# Reading a nanobody interface with YgiN, mutation by mutation

The target is the quinol monooxygenase YgiN from Desulfocapsaceae: MTENNASEHTTAITVLWEYIVRDGYLDQFLQAYASDGTWAELFRKHPGYLKTELIRDSSNPNRFITIDHWVSLPAYSTMKHLSRNEYKSMDEHCEKFTVDENYIGVFAQLTDRQQP

The starting binder is a nanobody (VHH): QVQLQESGGGLVQAGGSLRLSCAASGSNFRLKTMGWYRQAPGKLRELVAAIPMFDVTDYADSVKGRFTISRDNAKNTVYLQMNSLKAEDTAVYYCNAEDILGKPSIDYWGQGTQVTVSS

Folding the sequences together gives this model.
């Protein structure tokens, strides 16, 4: 009774990126990266998108992290493939809003320990 | 970095079959979307088939039912089985690897292999 192969296709994931926002560009950054922003609008067109969270560092007000939730890694992969041109164009437009964009990782939901 | 090497192209009569192979180097093959694109003289390069992770597949309408993409993650290889070939399938076929963990995806391309379908 092995669940491991099925879980690769059905385990929810989060994708995390860090941003250092450029002075004078906060409003444009928020318009694109907030939970209801332009990126979220792009992702929402694709099956398996759940939500985006934008969080701000309490000690460094120019530092933000996006947390994108997807039902599975295949769903995220399919969105990246199908939207590749629009994604690239939007990224090129948005890169002027930030000083740094740093990949943190893709993380899988852990679901089978210590259930209440 | 990913390096891609295509093989299996050649000359074939209409109605015939060919199987293209693309060997990939580098890490994390199973996390990449693998694909085949083609470019005929005087035309733009177009998607033929792609296989995102875990056997989710995408085909151009013009090849559905005739072409099958598949991958062998143990051998870091992607295949394109081309059946019922037509003259309009004549093109250079390029292997593509899309690294979806880049912030736009990072594309890697092979050198291409010629497929020529004679009438």
């Amino acid at each position: 009774m092995t669940e491991n192969n099925a879980s690769e296709h059905t385990t929810a994931i989060t994708v995390l990126w860090e941003y250092i926002v450029r002075d004078g560009y906060l409003d444009q950054f928020l318009q694109a990266y907030a939970s209801d922003g332009t990126w979220a609008e792009l992702f929402r067109k694709h099956p398996g998108y759940l939500k985006t969270e934008l969080i701000r560092d309490s000690s460094n007000p120019n530092r933000f992290i996006t947390i994108d939730h997807w039902v599975s890694l295949p769903a995220y992969s399919t969105m990246k493939h199908l939207s590749r041109n629009e994604y690239k164009s939007m990224d090129e437009h948005c890169e002027k809003f930030t000083v740094d964009e740093n990949y943190i990782g893709v993380f899988a939901q852990l679901t089978d320990r210590q259930q209440p | 970095q990913v390096q891609l090497q295509e093989s299996g192209g050649g000359l074939v009569q209409a109605g015939g079959s060919l199987r293209l192979s693309c060997a990939a180097s580098g890490s994390n093959f199973r996390l990449k979307t693998m694909g085949w694109y083609r470019q005929a003289p005087g035309k733009l390069r177009e998607l033929v088939a792609a296989i995102p992770m875990f056997d989710v597949t995408d085909y151009a309408d013009s090849v559905k039912g005739r072409f099958t993409i598949s991958r062998d993650n143990a051998k870091n290889t992607v295949y394109l089985q081309m059946n019922s070939l037509k003259a309009e399938d004549t093109a250079v076929y390029y292997c593509n690897a899309e690294d979806i963990l880049g912030k736009p995806s990072i594309d890697y391309w092979g050198q291409g292999t010629q497929v020529t379908v004679s009438s």

The site centres on a helical stretch of the target that includes L73, S77, K80, H81 and R84. The binder's CDR1 and CDR2 loops meet this stretch, while CDR3 also extends to the target's strand residues W17 and Y103. Numbering is sequential along each chain and follows no antibody scheme.

All structures and changes in binding described here are computed, and none has been measured. Each mutant is made from the best design so far, called the template, and compared with it.

## 1. What does D99P/G102A do?

The mutant comes out behind in the prediction. Binder G102 had a backbone hydrogen bond to target K80, which alanine lacks, and the new proline only grazes K80. Binder E98 also loses target H81 and R84. Both mutations restrict the backbone, which may distort CDR3.

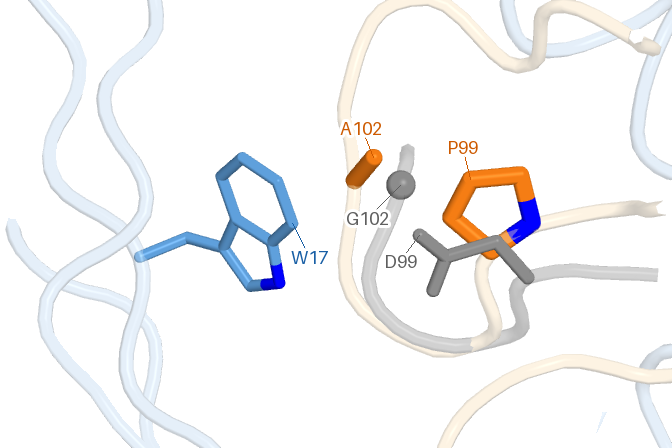
D99P/G102A is shown near target W17, with old side chains gray, new ones orange and target residues blue. Dashes in these pictures mark polar contacts in a single prediction; the discussion ignores those that don't recur across predictions.

## 2. How does L31Y/P52M/F54G fare?

It is a better predicted binder and becomes the template. Binder Y31 rests against target L73, and M52 against target T78 and H81, where their predecessors made only glancing contact. This fuller packing probably outweighs the loss of phenylalanine's contact with target H9.

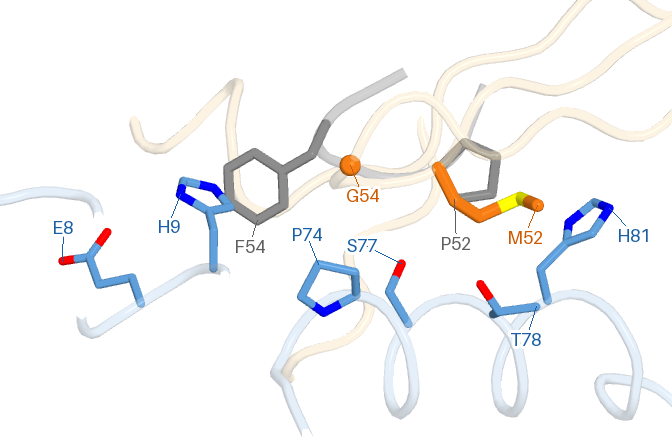
P52M/F54G is shown with target H9, P74, T78 and H81.

## 3. What follows from G54E/I100L/G102A?

The predicted effect is negative. Binder E54 gains a hydrogen bond to target H9, but positions 100 and 102 both give up backbone bonds to target K80, and binder E98 loses its salt bridge to target R84. The CDR3 losses seem to dominate.

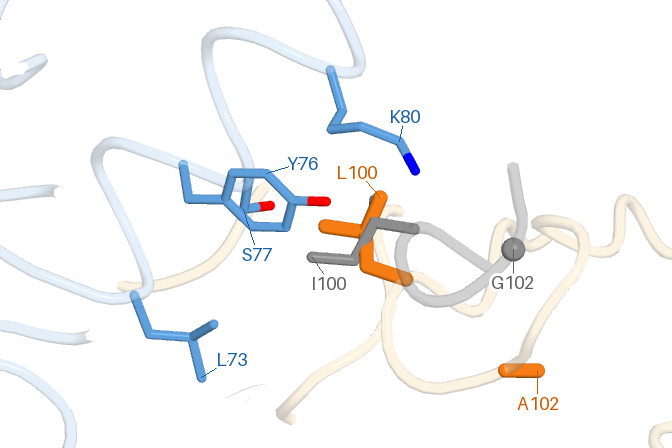
I100L/G102A is shown with target L73, Y76, S77 and K80.

## 4. Where does E98H/K103F/P104F land?

It falls far behind in the prediction, with no reliable binding pose. The mutations remove the charges that paired binder E98 with target R84, and binder K103 with target D91 and E101. That loss or the two bulky rings could be responsible.

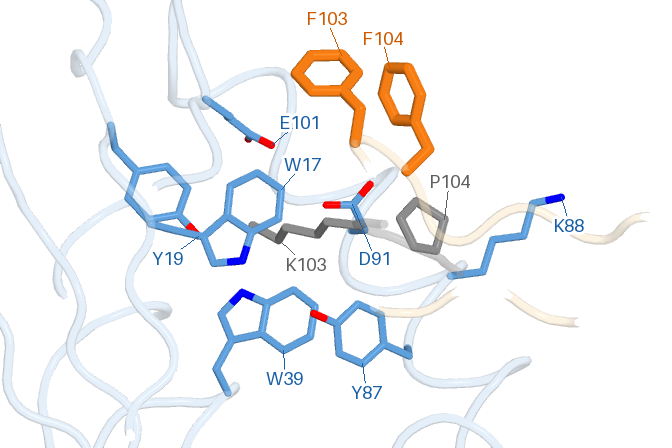
K103F/P104F is overlaid on the template's pose near target W17, Y87, D91 and E101.

## 5. How does I100V/K103P compare?

This mutant comes out ahead in the prediction and is the new template. The pose shifts: binder V100 reaches target L73, and P103 lies against target Y103, giving up lysine's salt bridges. Binder Y31 gains a hydrogen bond to target E8, and binder D58 meets target L82. The new fit apparently compensates even for lost salt bridges to target R84.

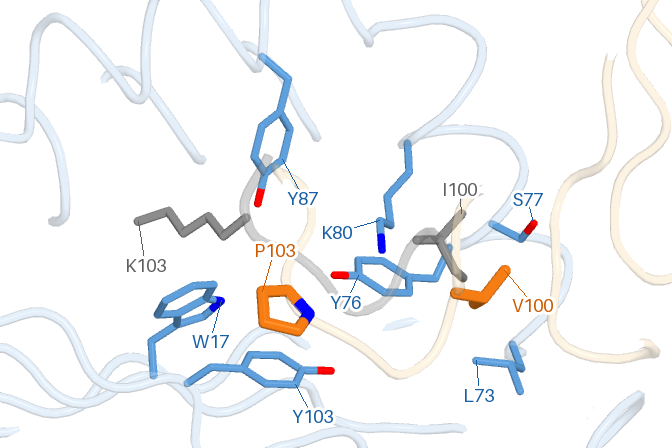
I100V/K103P is shown with target W17, L73, S77, K80 and Y103.

## 6. What happens with Y31Q/G102A?

The predicted effect is strongly negative. Glutamine reproduces neither the tyrosine's hydrogen bond to target E8 nor its broad contact with target L73. Alanine again forfeits the backbone bond to target K80, so either mutation could contribute.

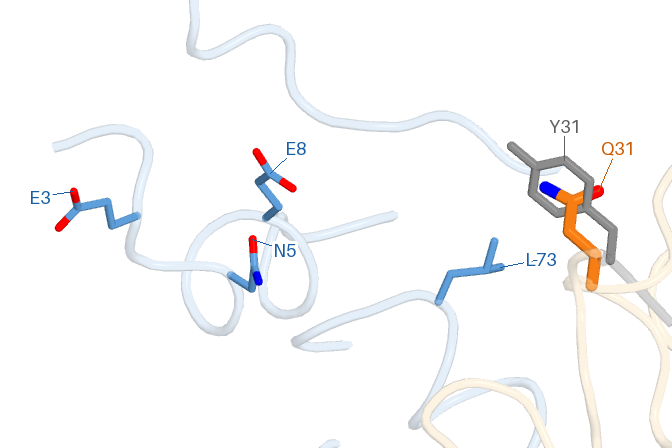
Y31Q is shown with target E3, N5, E8 and L73.

## 7. What does L101Y/P103K do?

It makes a much poorer predicted binder. Lysine regains its salt bridge to target D91, but position 101 loses its backbone bond to target Y103, and binder Y31 stops packing against target E8 and L73. Restoring a charge pair does not appear to cover those costs.

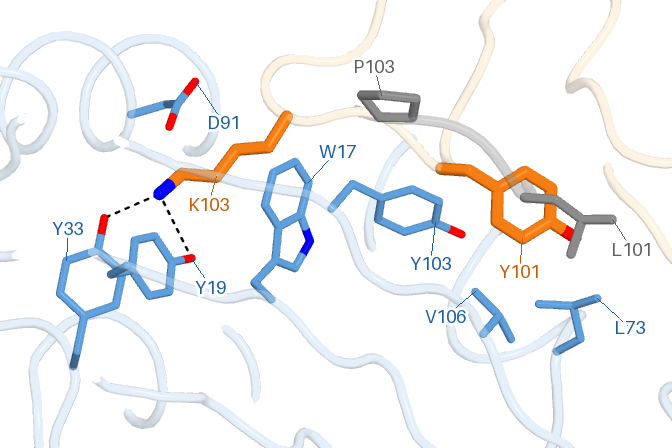
L101Y/P103K is shown with target W17, L73, D91, Y103 and V106.

## 8. How does Y31V/M53G fare?

The prediction puts it far behind, and no dependable pose emerges. In the template, binder Y31 and M53 together cover target E8, L73, P74 and S77. Shrinking both probably removes too much contact surface.

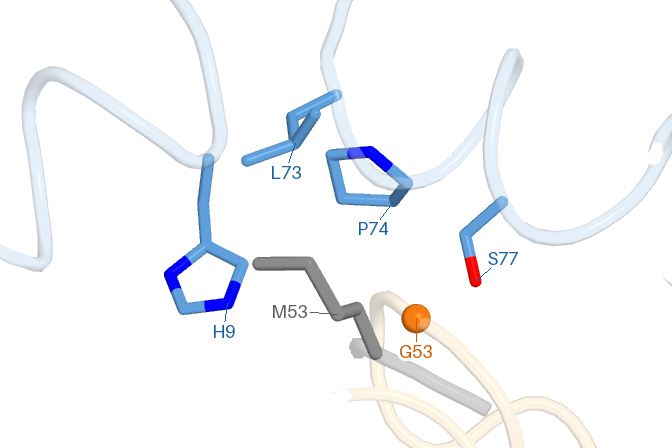
M53G is overlaid on the template's pose near target H9, L73, P74 and S77.

## 9. What follows from R30T/D58E?

The predicted effect is strongly negative, and the pose is uncertain. Binder R30 had a salt bridge to target E8, while D58 hydrogen-bonded to target H81. Threonine removes the first residue's charge, and glutamate may be too long to replace the second.

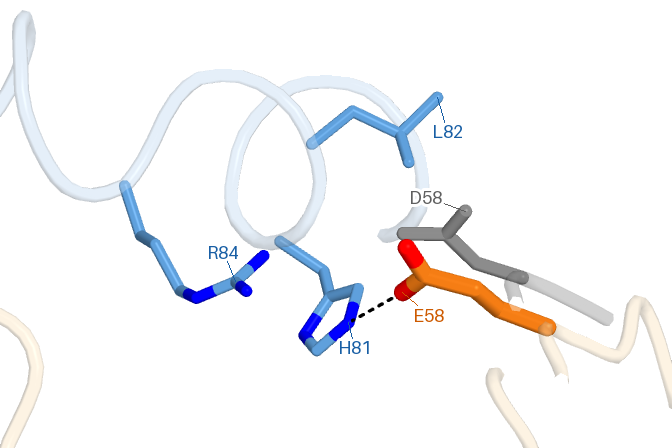
D58E is shown with target H81, L82 and R84.

## 10. Where does V56I/G102Y land?

It comes out behind in the prediction. Isoleucine, like valine, only skims the target. Tyrosine exchanges glycine's backbone bond to target K80 for marginal contacts, and binder Y37 loses its hydrogen bond to target R84. The added bulk seems to find little use.

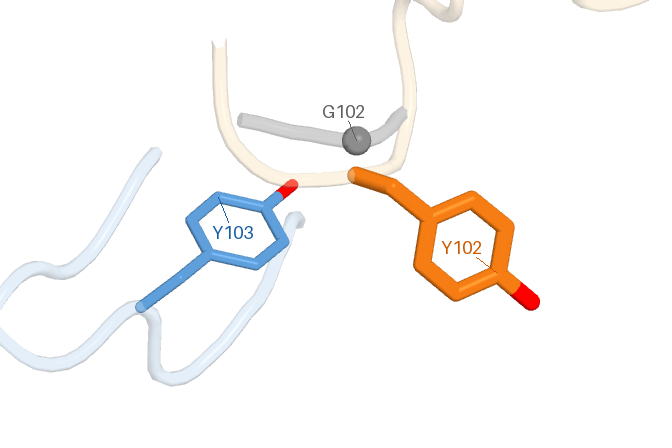
G102Y is shown with target Y103.

## 11. How does V56D/G102D/P103E compare?

The prediction is about level, so the template stays. Binder D56 hydrogen-bonds to target T78, D102 keeps the backbone bond to target K80, and E103 forms a salt bridge with that lysine. Losses elsewhere, including binder V100's contact with target L73, may cancel the gains.

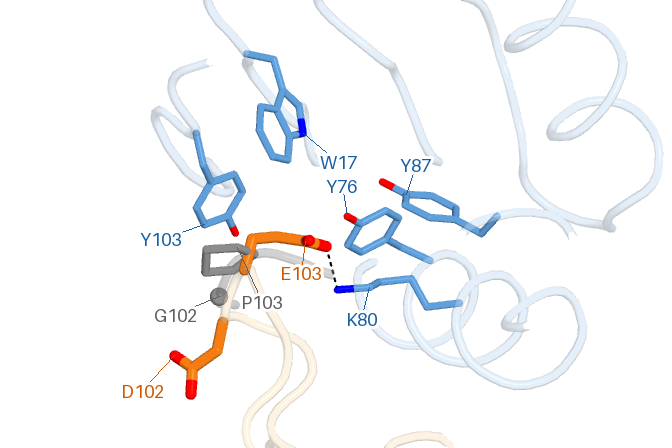
G102D/P103E is shown with target W17, K80 and Y103.

## 12. What happens with R30Q/A50N?

The result is a much poorer predicted binder that cannot be placed with confidence. Glutamine lacks the charge to pair with target E8. Binder A50 sat against target H81, where a larger, polar asparagine may not fit.

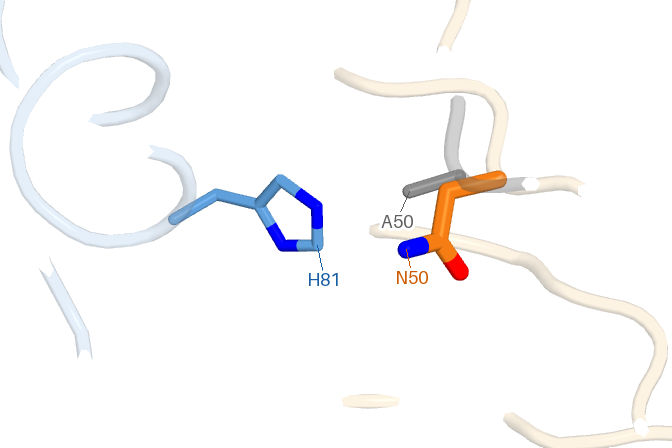
A50N is shown with target H81.

## 13. What does M52R/L101F/S105R do?

It drops far behind in the prediction, without a trustworthy pose. Arginine puts a charge where binder M52 lay against target T78 and H81, and phenylalanine might crowd leucine's place by target L73 and V106. Binder S105 had no lasting contact, and the three effects cannot be separated.

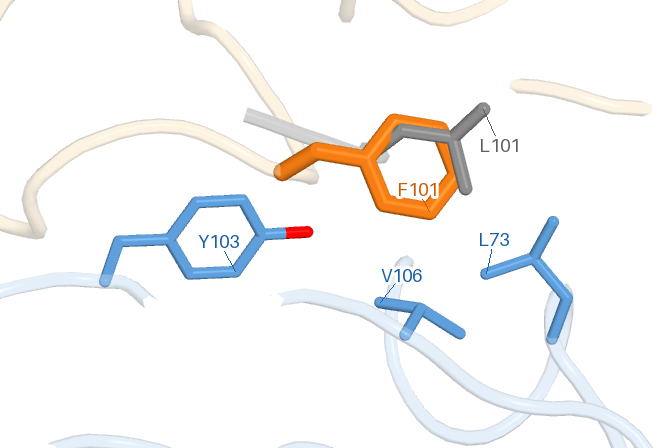
L101F is shown with target L73, Y103 and V106.

## 14. How does L101V/G102W fare?

The predicted effect is large and negative. The shorter valine keeps target V106 but loses target L73 and the backbone bond to target Y103. Tryptophan leans on that tyrosine but drops the backbone bond to target K80, suggesting that ring contact is a poor substitute.

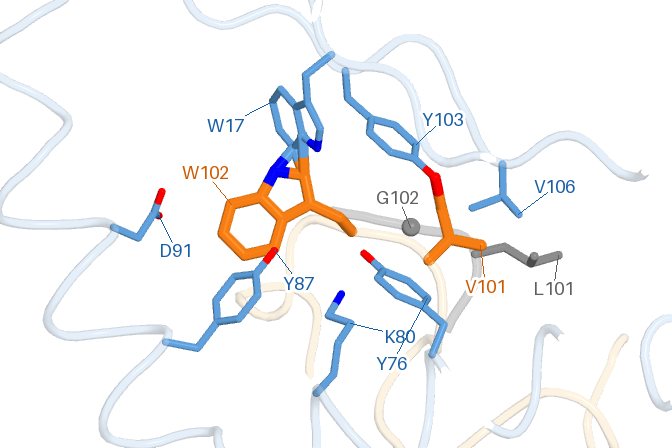
L101V/G102W is shown with target W17, K80, Y103 and V106.

## 15. What follows from Y31G/V100A?

This is a far poorer predicted binder. Glycine leaves target E8 and L73 without their tyrosine partner, and alanine only brushes target Y76, S77 and K80. Binder T33 also loses its hydrogen bond to target S77, consistent with a loosened interface.

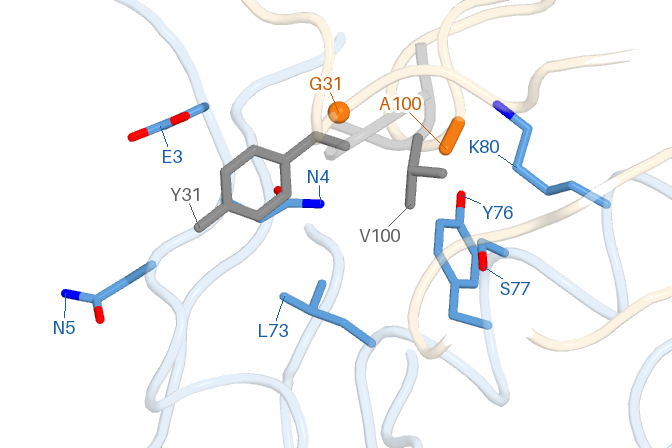
Y31G/V100A is shown with target L73, Y76, S77 and K80.

## 16. Where does V100L/P103K land?

The prediction places it far behind. Leucine lies against the helix but lacks valine's backbone bond to target K80. Lysine touches target Y103 without finding a salt bridge. Binder T33, Y37 and M53 lose contacts too, so the disturbance seems to spread beyond CDR3.

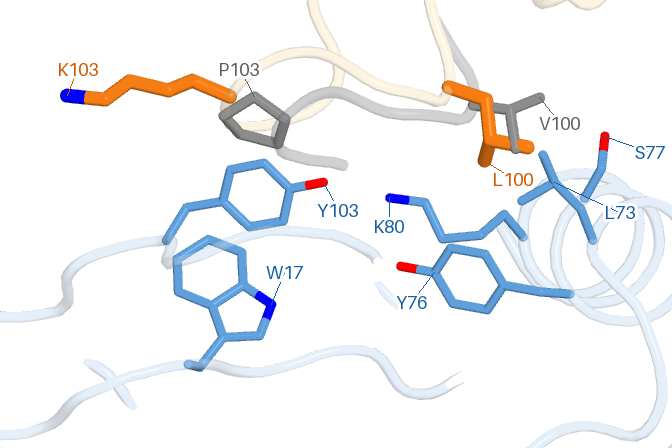
V100L/P103K is shown with target L73, Y76, S77, K80 and Y103.

## 17. What happens with K32L/M53L?

The predicted effect is positive, and both mutations enter the template. Binder L53 preserves methionine's packing against target L73, P74 and S77 and adds a backbone hydrogen bond to S77. Position 32 has no persistent target contact before or after, making L53 the likelier contributor, though it is not tested alone.

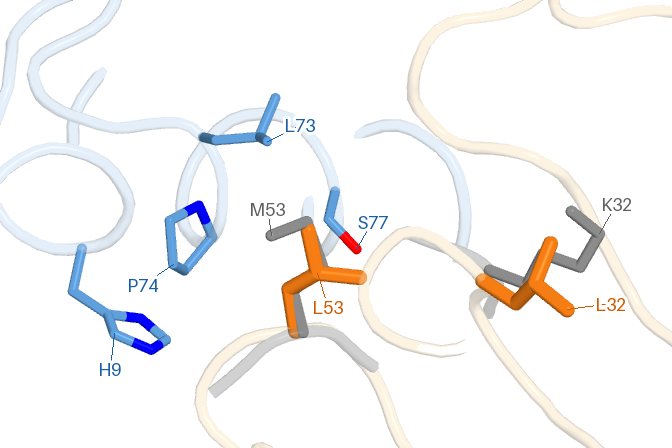
K32L/M53L is shown with target H9, L73, P74 and S77.

## 18. How does R30E/I106V compare?

Predicted binding is essentially unchanged, and the template stays. Binder position 30 loses its salt bridge to target E8, while binder position 106 still makes no steady contact. The bridge looks dispensable, which casts suspicion on D58E and A50N in mutants 9 and 12, although their template differed.

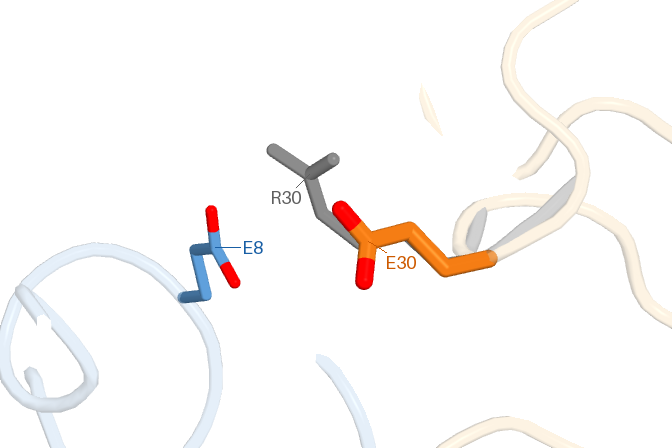
R30E is shown with target E8.

## 19. What does L53Y/P104E do?

It comes out behind in the prediction. Tyrosine gains a hydrogen bond to target E8 but loses leucine's packing and backbone bond at target S77. Glutamate hydrogen-bonds to target Y76 and Y87 but gives up proline's contact with target W17. The new polar bonds apparently do not repay these losses.

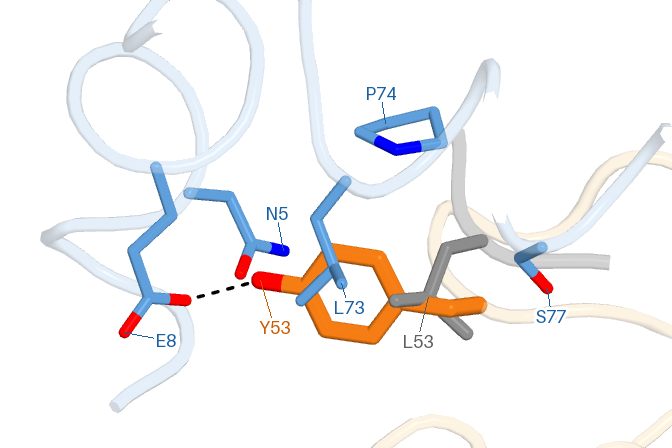
L53Y is shown with target E8, L73, P74 and S77.

## What does this target want from a binder?

The best design is mutant 17, which carries L31Y/K32L/P52M/M53L/F54G/I100V/K103P relative to the start. It is a far better predicted binder than the starting nanobody, with a confidently modelled interface.

Its sequence is: QVQLQESGGGLVQAGGSLRLSCAASGSNFRYLTMGWYRQAPGKLRELVAAIMLGDVTDYADSVKGRFTISRDNAKNTVYLQMNSLKAEDTAVYYCNAEDVLGPPSIDYWGQGTQVTVSS

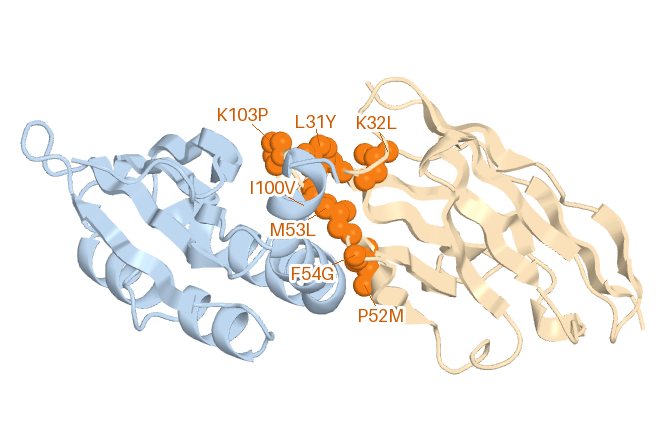
The whole complex is shown with the target pale blue, the binder pale orange and side chains that differ from the start as orange spheres.

The predictions favor close, largely hydrophobic packing along the target's helical face, although mutations made in groups leave individual preferences as inferences. Aromatic Y31, aliphatic L53 and compact V100 on the binder surround target L73. Small A50, flexible M52 and hydrogen-bonding D58 gather around target H81, while binder T33 hydrogen-bonds to target S77.

In CDR3, they favor leucine at 101 and glycine at 102, whose backbones both bond to target Y103 in the final design. Prolines at binder positions 103 and 104 rest on target aromatic rings. Acidic residues at 102 and 103 are tolerated in one combination, and arginine at 30 appears optional.

The predictions argue against shrinking binder residue 31, placing alanine or leucine at 100, putting alanine or aromatics at 102, or returning lysine to 103. Extra hydrogen bonds and salt bridges bring no predicted gain in these mutants when existing packing and backbone bonds are lost along the way.